The starting design is an antibody Fv, a VH paired with a VL, set against a DUF3343 domain-containing protein from Blautia.

Target: MREKNLTVIITFVSTTQAMAMESRGKKTGFEGRIIPVPREISASCGLAWKCGGQNQDTVEKYLSEEDLEYEGIYQILM

Starting design: VH: DVQLQESGPSLVKPSQTLSLTCSVTGDSKRTRLWSWIRKFPGNRLEYMGYVIKTGKTYYNPSLKSRISITRDTSKNQYYLDLNSVTTEDTATYYCANGITDYWGQGTLVTVSA VL: DIVLTQSPATLSVTPGNSVSLSCRASQSIFPFLHWYQQKSHESPRLLIKFLAVLESGIPSRFSGSGSGTDFTLSINSVETEDFGMYFCQQDFSSHDTFGGGTKLEIK

Here is the predicted structure of the unmutated complex.
């Protein structure tokens, strides 16, 4: 089997939002990294955050608790 | 700055519904997660539940059949309803905004006949 | 439920000495562990979030560390204002839980 898991992807309205996510994620130890927006979500050139394996409820709570702005949250197989 | 204030009855009879209001003033743009926590006699804290900015709620499984958390964004208030209370629900109830220093002062609710 | 076990239940210390408070989780929750202080007649106060991120306004004598299931709050050179209750909290899952607390009291 090709091992793919639903992965939570966060998209941003601006580079400022993406950098804020990266800064808070690194500081708090929230697993993940900045990636180019996956083509499954958009063909545009932009930045997204690929979460490390946290489910969407955990991610949504984290974004709320850390007061991080974003455009959308997606689950895609990766 | 954000300020939270609990309001509601201090005495509720068994089998009734406990209803509390949390009023939020100040910079409400920083309120992202609205939660209720209670402290029992003996210093035990219990996280009751929360609602996030999307309107999605979570309730403590031990309370799931009895608890409702709602909000009115136009009034900048959120609410706790706890049904069918017993004397074991006697506690100080706090509203809080996420993992922050934004806690209400707490309100003691006594459940007694 | 994720159970958080705090020890000791009571810790007596002379001001000026350093202490460590323990919180153990029933499963791995890293880094979703937070520390609160509650003094008599006050609401809880967030000290540290995500193991080691010190909240604004909290003295640098407070620090946090840990891994997986074992977490520590350290207070260097305890001051009289530090006496009170300390609670750990996890939010690894949507079902948040608190530890039973440690009372820090004057020796």
């Amino acid at each position: 089997m090709r091992e793919k898991n639903l992965t939570v992807i966060i998209t941003f309205v601006s580079t400022t939002q993406a950098m804020a996510m990266e800064s808070r994620g690194k500081k708090t130890g929230f697993e993940g990294r900045i990636i180019p927006v996956p083509r499954e979500i958009s063909a545009s050139c932009g930045l997204a955050w690929k979460c490390g394996g946290q489910n969407q409820d955990t991610v949504e709570k984290y974004l709320s608790e850390e007061d991080l702005e974003y455009e959308g949250i997606y689950q895609i197989l990766m | 700055d954000v300020q939270l204030q609990e309001s509601g009855p201090s005495l509720v009879k068994p089998s009734q519904t406990l209803s509390l209001t949390c009023s939020v003033t100040g910079d409400s743009k920083r309120t992202r997660l609205w939660s209720w926590i209670r402290k029992f006699p003996g210093n035990r804290l219990e996280y009751m539940g929360y609602v996030i900015k999307t309107g999605k709620t979570y309730y403590n499984p031990s309370l799931k059949s009895r608890i409702s958390i709602t909000r009115d964004t136009s009034k900048n208030q959120y609410y706790l309803d706890l049904n069918s209370v017993t004397t074991e629900d006697t506690a100080t109830y706090y509203c809080a905004n996420g993992i922050t220093d934004y806690w209400g002062q707490g309100t003691l609710v006594t459940v007694s006949a | 439920d994720i159970v958080l076990t705090q020890s000791p239940a009571t810790l007596s210390v002379t001001p000026g000495n350093s202490v460590s408070l323990s919180c153990r989780a029933s499963q791995s929750i890293f880094p979703f562990l937070h520390w609160y202080q509650q003094k008599s007649h006050e609401s809880p106060r967030l000290l540290i979030k995500f193991l080691a991120v010190l909240e604004s306004g909290i003295p640098s004598r407070f620090s946090g560390s840990g891994s997986g299931t074992d977490f520590t709050l350290s207070i260097n050179s305890v001051e009289t204002e530090d006496f009170g209750m300390y609670f750990c909290q996890q939010d690894f899952s949507s079902h948040d839980t608190f530890g039973g607390g440690t009372k820090l009291e004057i020796k």

Residues are numbered sequentially along each chain, not by an antibody scheme. Binder residues carry VH or VL, and the rest belong to the target. All structures and changes in binding described here are predicted, not measured.

Both chains meet the target helix around Asp57 to Glu66. VH Leu33, Tyr50, Ile52 and Ile99 lie against it, while VH Lys56, VL Lys49 and VL Asp96 form salt bridges to it. VL also covers a second patch, Lys27 to Phe30, where another helix runs into a loop. Each candidate adds mutations to the incumbent, the best design so far, and is compared with it.

In silico, VH L33V + VL F50I should lower affinity for the target. VH Leu33 in CDR-H1 touches Lys61, Ser64 and Glu65, and the shorter valine misses Ser64. VL Phe50 in CDR-L2 spans Thr28, Tyr62 and Glu66, whereas isoleucine reaches only Gly29. The pose shifts, adding backbone hydrogen bonds to Ser64 but breaking the salt bridge from VL Lys49 to Glu66. The smaller side chains probably fill this surface less well.

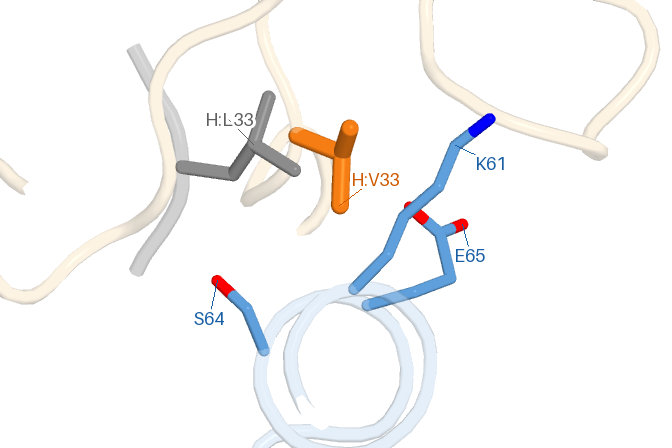
VH L33V beside Lys61, Ser64 and Glu65, with the old side chain gray, the new one orange and target residues blue. Here and below, any dashes link polar atoms that lie close in one sampled model; the discussion ignores those that don't recur across predictions.

For VH K53M + VL K49Q, predicted affinity is sharply down. VH Lys53 in CDR-H2 rests on Tyr70, and the framework residue VL Lys49 pairs with Glu66, despite lying near the positive Arg24. The candidate has no reliable pose, so its contacts are unknown. Losing the salt bridge is a plausible cause, but two charges disappear together.

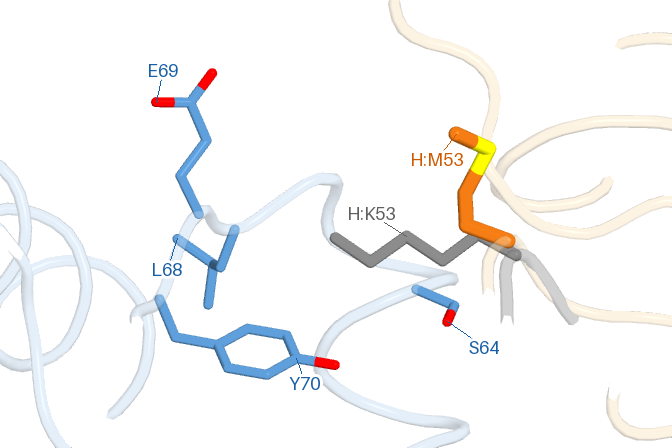
VH K53M with Ser64, Leu68, Glu69 and Tyr70.

It seems that VH I52L + VL F32L + VL F50L, placed in the incumbent, is very unfavorable to predicted binding. VH Ile52 in CDR-H2 lies against Glu60 and Ser64, and VL Phe32 in CDR-L1 against Phe30 and Thr58. No convincing complex emerges. Leucine stays hydrophobic but lacks the broad, flat face of the two VL rings, which may matter here.

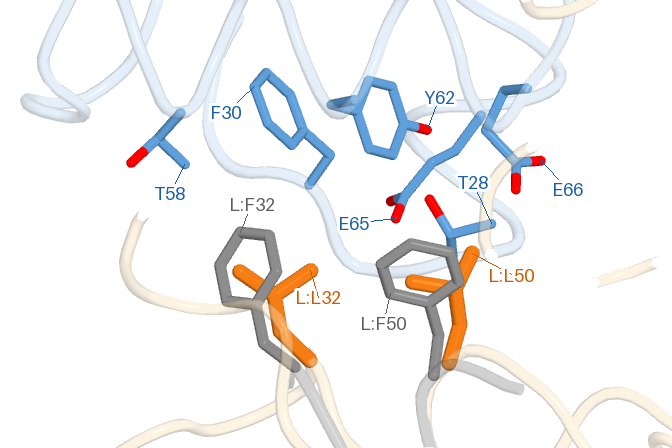
VL F50L and VL F32L, overlaid on the incumbent's pose, with Thr28, Phe30, Thr58, Tyr62, Glu65 and Glu66.

In silico, VH R32Q + VL F50D + VL V53S should lower affinity greatly. VH Arg32 in CDR-H1 contacts Ser64 and Asp67, and VL Val53 in CDR-L2 covers Lys27 and Thr28. The candidate's placement is uncertain. It makes two nonpolar VL contacts polar and could put a negative charge beside Glu66, either of which might be costly.

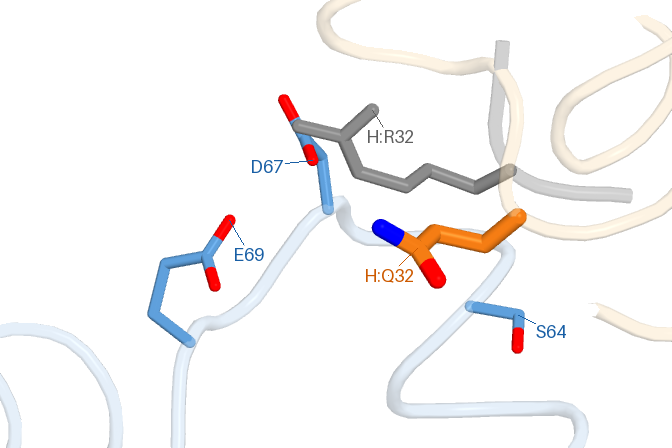
VH R32Q, overlaid on the incumbent's pose, with Ser64, Asp67 and Glu69.

Predicted affinity also falls steeply with VH R30N + VH L33R, and no dependable pose is found. VH Arg30 in CDR-H1 only grazes Asp67, while VH Leu33 sits directly on the helix. An arginine there would bring bulk and positive charge close to Lys61, a possible source of trouble.

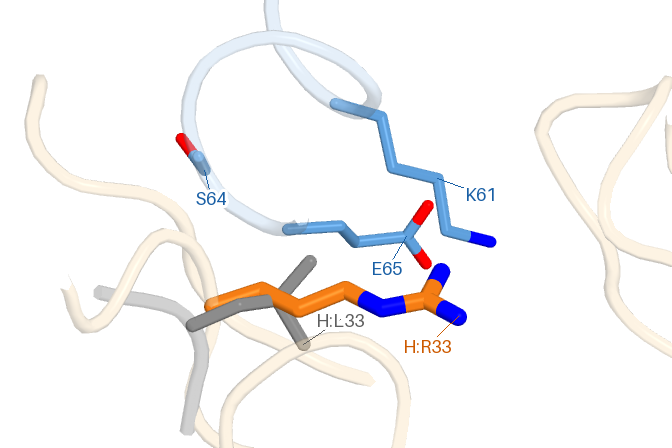
VH L33R, overlaid on the incumbent's pose, with Lys61, Ser64 and Glu65.

VH I52Y + VL I29V + VL A52H appears favorable to predicted binding, and this candidate becomes the incumbent. VH Tyr52 keeps isoleucine's contact with Glu60 and trades the one with Ser64 for a hydrogen bond to the Lys61 backbone. In CDR-L2, VL His52 bonds to the Lys27 backbone, where alanine made no lasting contact. VL residue 29 stays off the target. Nearby, VH Arg30 replaces VH Arg32 against Asp67, and VH Leu33 leaves Glu65. The two new hydrogen bonds are a likely source of the gain, though their shares cannot be separated.

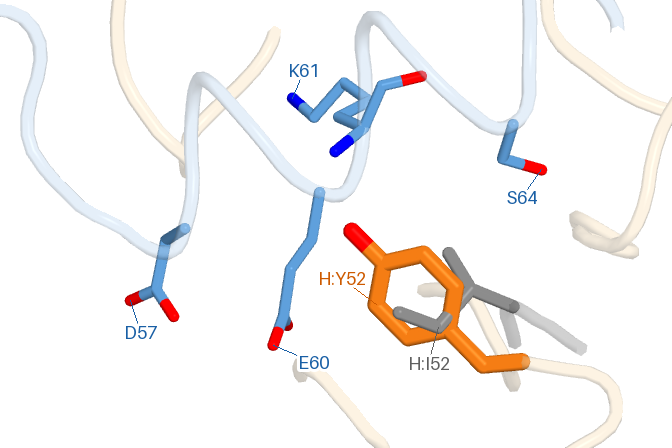
VH I52Y with Asp57, Glu60, Lys61 and Ser64.

In silico, VL F50M + VL S93A should weaken binding substantially. VL Ser93 in CDR-L3 merely brushes Thr58 and Lys61, whereas VL Phe50 spans both target helices. The candidate cannot be placed with confidence. Flexible methionine may be a poor substitute for a rigid ring against Tyr62, although the lost serine hydroxyl could also count.

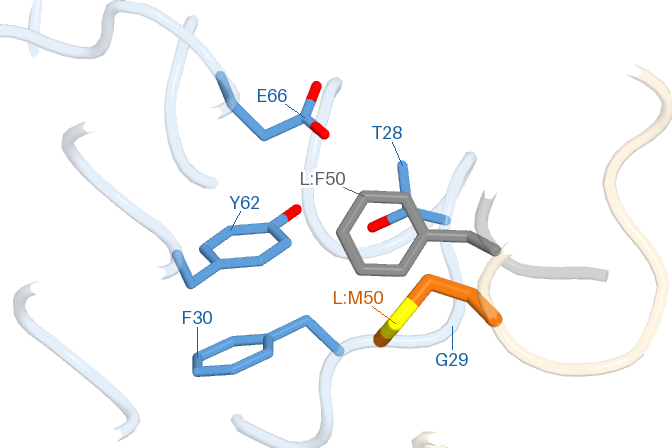
VL F50M with Thr28, Gly29, Phe30, Tyr62 and Glu66.

For VH R32H + VL K49R, predicted affinity is far down, without a trustworthy pose. VH Arg32 now makes a backbone hydrogen bond to Ser64, which histidine could in principle keep. Arginine at VL 49 likewise preserves the charge that pairs with Glu66. The old contacts do not explain this result.

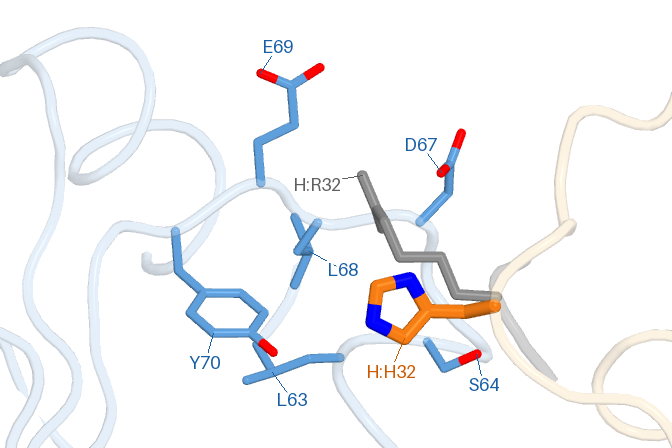
VH R32H with Leu63, Ser64, Asp67, Leu68, Glu69 and Tyr70.

It seems that VH R32K + VL F92L favors binding in the prediction, and both mutations are carried forward. VH Lys32 only skims Ser64, where arginine had a backbone hydrogen bond. In CDR-L3, VL Leu92 keeps phenylalanine's backbone bond to Thr58, showing that this bond needs no ring. No new contact accounts for the improvement.

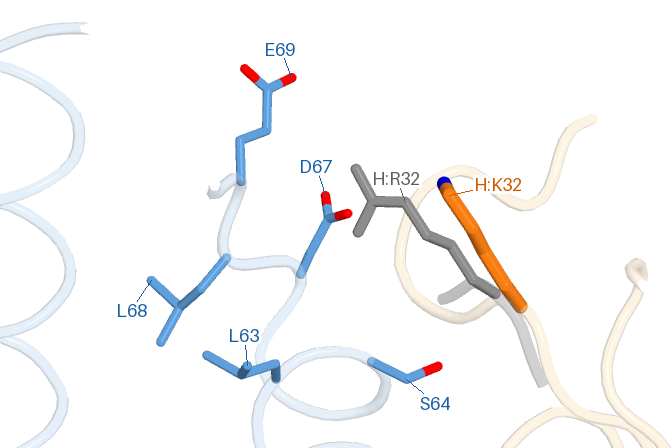
VH R32K with Leu63, Ser64, Asp67, Leu68 and Glu69.

In silico, VH Y58L + VL V53Q should reduce affinity markedly, and the pose is unresolved. VH Tyr58 in CDR-H2 has no stable target contact, though it may support its loop. VL Val53 lies on Lys27 and Thr28, where a compact nonpolar group may fit better than polar glutamine or the serine tried earlier.

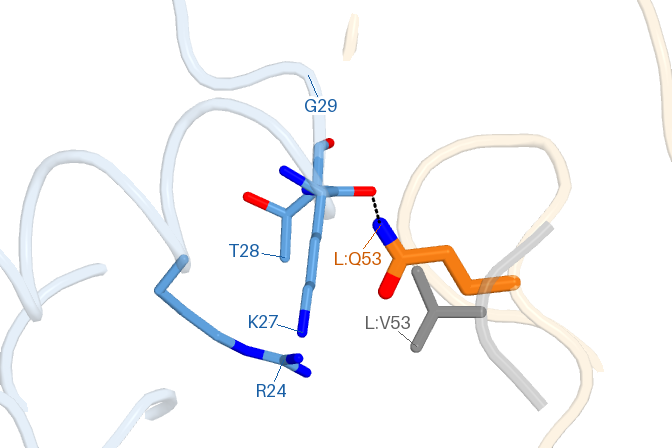
VL V53Q with Arg24, Lys27, Thr28 and Gly29.

With VH K29V + VL F32W, predicted affinity drops a long way. VH Lys29 in CDR-H1 does not consistently reach the target, but VL Phe32 fits against Phe30 and Thr58. No credible pose shows where tryptophan goes. Since leucine also appears in a poorer candidate, this site may be selective for size and shape.

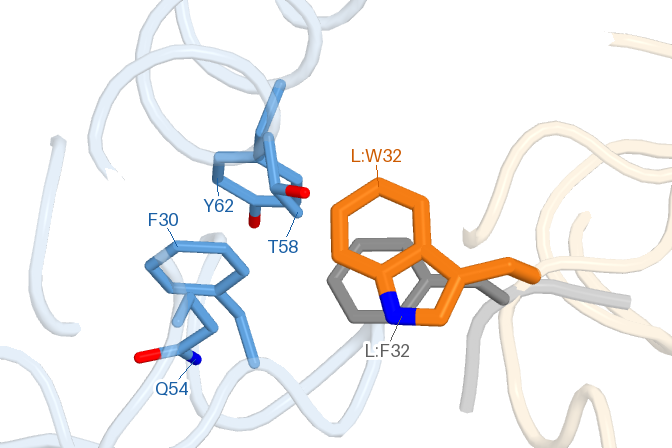
VL F32W with Phe30, Gln54, Thr58 and Tyr62.

VH K56N + VH I99Q + VL S94G looks strongly unfavorable to predicted binding. VH Lys56 in CDR-H2 forms salt bridges with Asp57 and Glu60, and neutral asparagine loses both. In CDR-H3, VH Gln99 keeps isoleucine's contact with Glu65 but not with Lys61. VL residue 94 in CDR-L3 touches the target only lightly either way. A new salt bridge from VL Asp91 to Lys61 evidently does not make up for these losses.

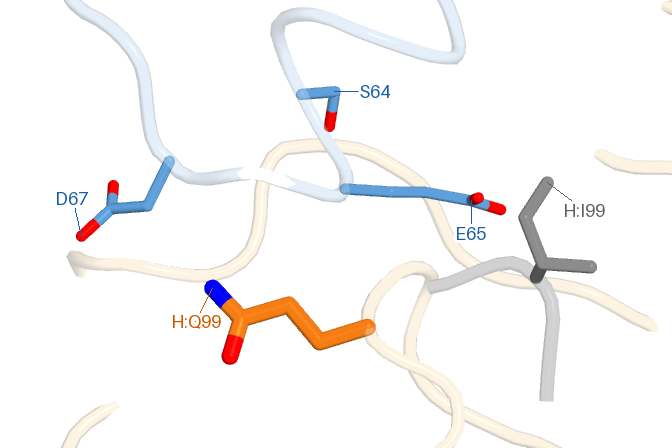
VH I99Q, with the incumbent overlaid on the candidate's pose, beside Ser64, Glu65 and Asp67.

In silico, VL P31V + VL D91S should raise affinity, and the pair joins the incumbent. VL Val31 in CDR-L1 sits on Gly29, as proline did. In CDR-L3, VL Asp91 hardly reaches Lys61, whereas serine makes a backbone hydrogen bond to it. The mutation also removes a negative charge that lay near Glu65 in the starting design. Both effects could help, as could a loop freed from proline's constraint.

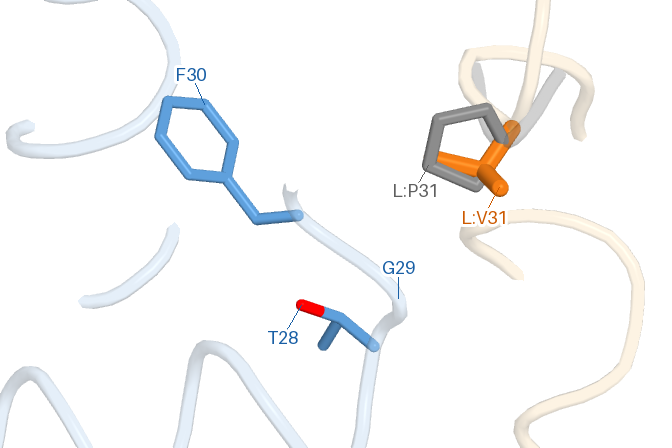
VL P31V with Thr28, Gly29 and Phe30.

For VH K56Q + VL L92Q, predicted affinity is down. VH Gln56 makes only a glancing contact with Glu60, in place of lysine's salt bridge. VL Gln92 retains the backbone bond to Thr58, and VL Ser94 gains contact with Asp57. As with asparagine at VH 56, the missing positive charge is the likeliest explanation.

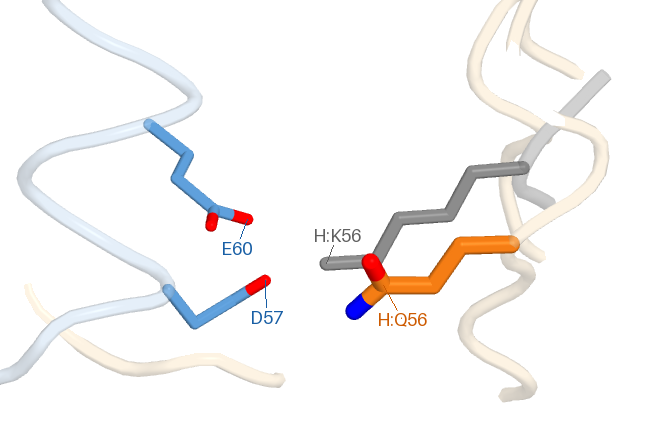
VH K56Q with Asp57 and Glu60.

It seems that VH T54S + VH I99V + VH D101G is inconsequential for predicted binding, so the incumbent stays. VH Val99 preserves isoleucine's packing and backbone hydrogen bond with Glu65, consistent with their similar branched shapes. VH residue 54 in CDR-H2 remains off the target, and VH residue 101 in CDR-H3 goes from no steady contact to a faint one with Glu65.

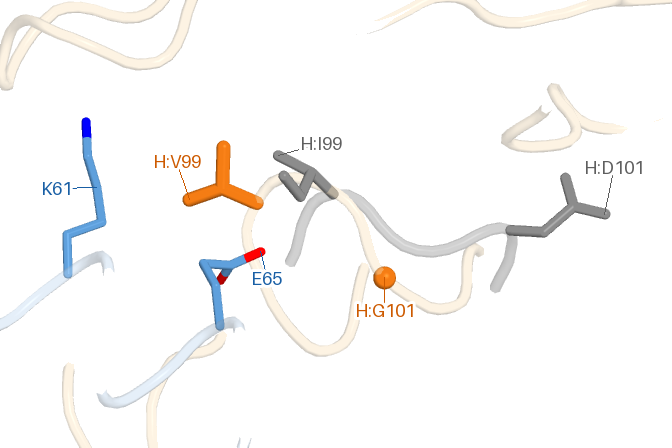
VH I99V and VH D101G with Lys61 and Glu65.

In silico, VH K29H + VH I99Y should lower affinity. VH His29 gives up lysine's slight contact with Asp67. VH Tyr99 still leans on Glu65 but loses the backbone hydrogen bond, perhaps because the bulky ring displaces the loop.

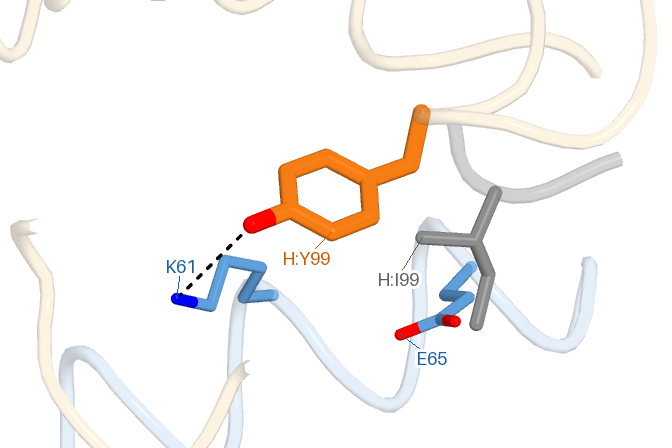
VH I99Y, with the incumbent overlaid on the candidate's pose, beside Lys61 and Glu65.

The best design overall carries VH R32K + VH I52Y + VL I29V + VL P31V + VL A52H + VL D91S + VL F92L. It is predicted to bind far better than the start, with moderate confidence in its interface.

Final design: VH: DVQLQESGPSLVKPSQTLSLTCSVTGDSKRTKLWSWIRKFPGNRLEYMGYVYKTGKTYYNPSLKSRISITRDTSKNQYYLDLNSVTTEDTATYYCANGITDYWGQGTLVTVSA VL: DIVLTQSPATLSVTPGNSVSLSCRASQSVFVFLHWYQQKSHESPRLLIKFLHVLESGIPSRFSGSGSGTDFTLSINSVETEDFGMYFCQQSLSSHDTFGGGTKLEIK

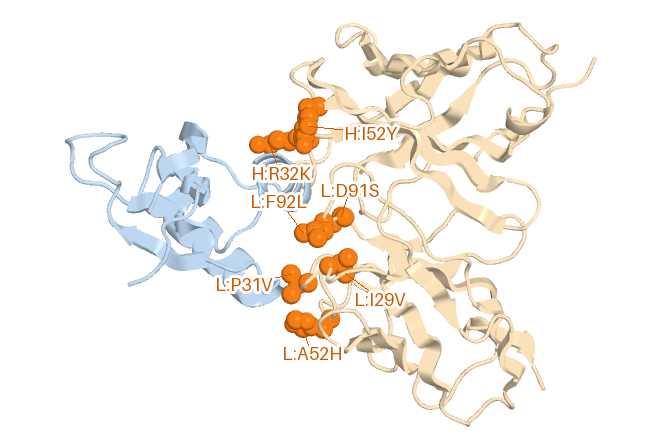
The whole final complex, with the target pale blue, the binder pale orange and side chains that differ from the start as orange spheres.

Every candidate changes several residues, so preferences at single positions are inferences. The predictions favor a binder that surrounds Lys61, with tyrosine at VH 52 bonding to its backbone, leucine at VH 33 against it, aspartate at VL 96 pairing with its charge, and a small neutral serine at VL 91. They favor lysines at VH 56 for Glu60 and VL 49 for Glu66, and a compact branched residue, isoleucine or valine, at VH 99 for Glu65. Backbone hydrogen bonds from CDR-H1 to Ser64 and Asp67, and from CDR-L3 to Thr58 and Lys61, line the same helix and the loop after it.

Toward the second patch, the predictions favor phenylalanine at VL 32 against Phe30, phenylalanine at VL 50 against Thr28 and Tyr62, and valine at VL 53 over Lys27 and Thr28. They argue against replacing either ring, neutralizing those two lysines, making VL 53 polar, or putting long polar or bulky side chains at VH 33 and VH 99.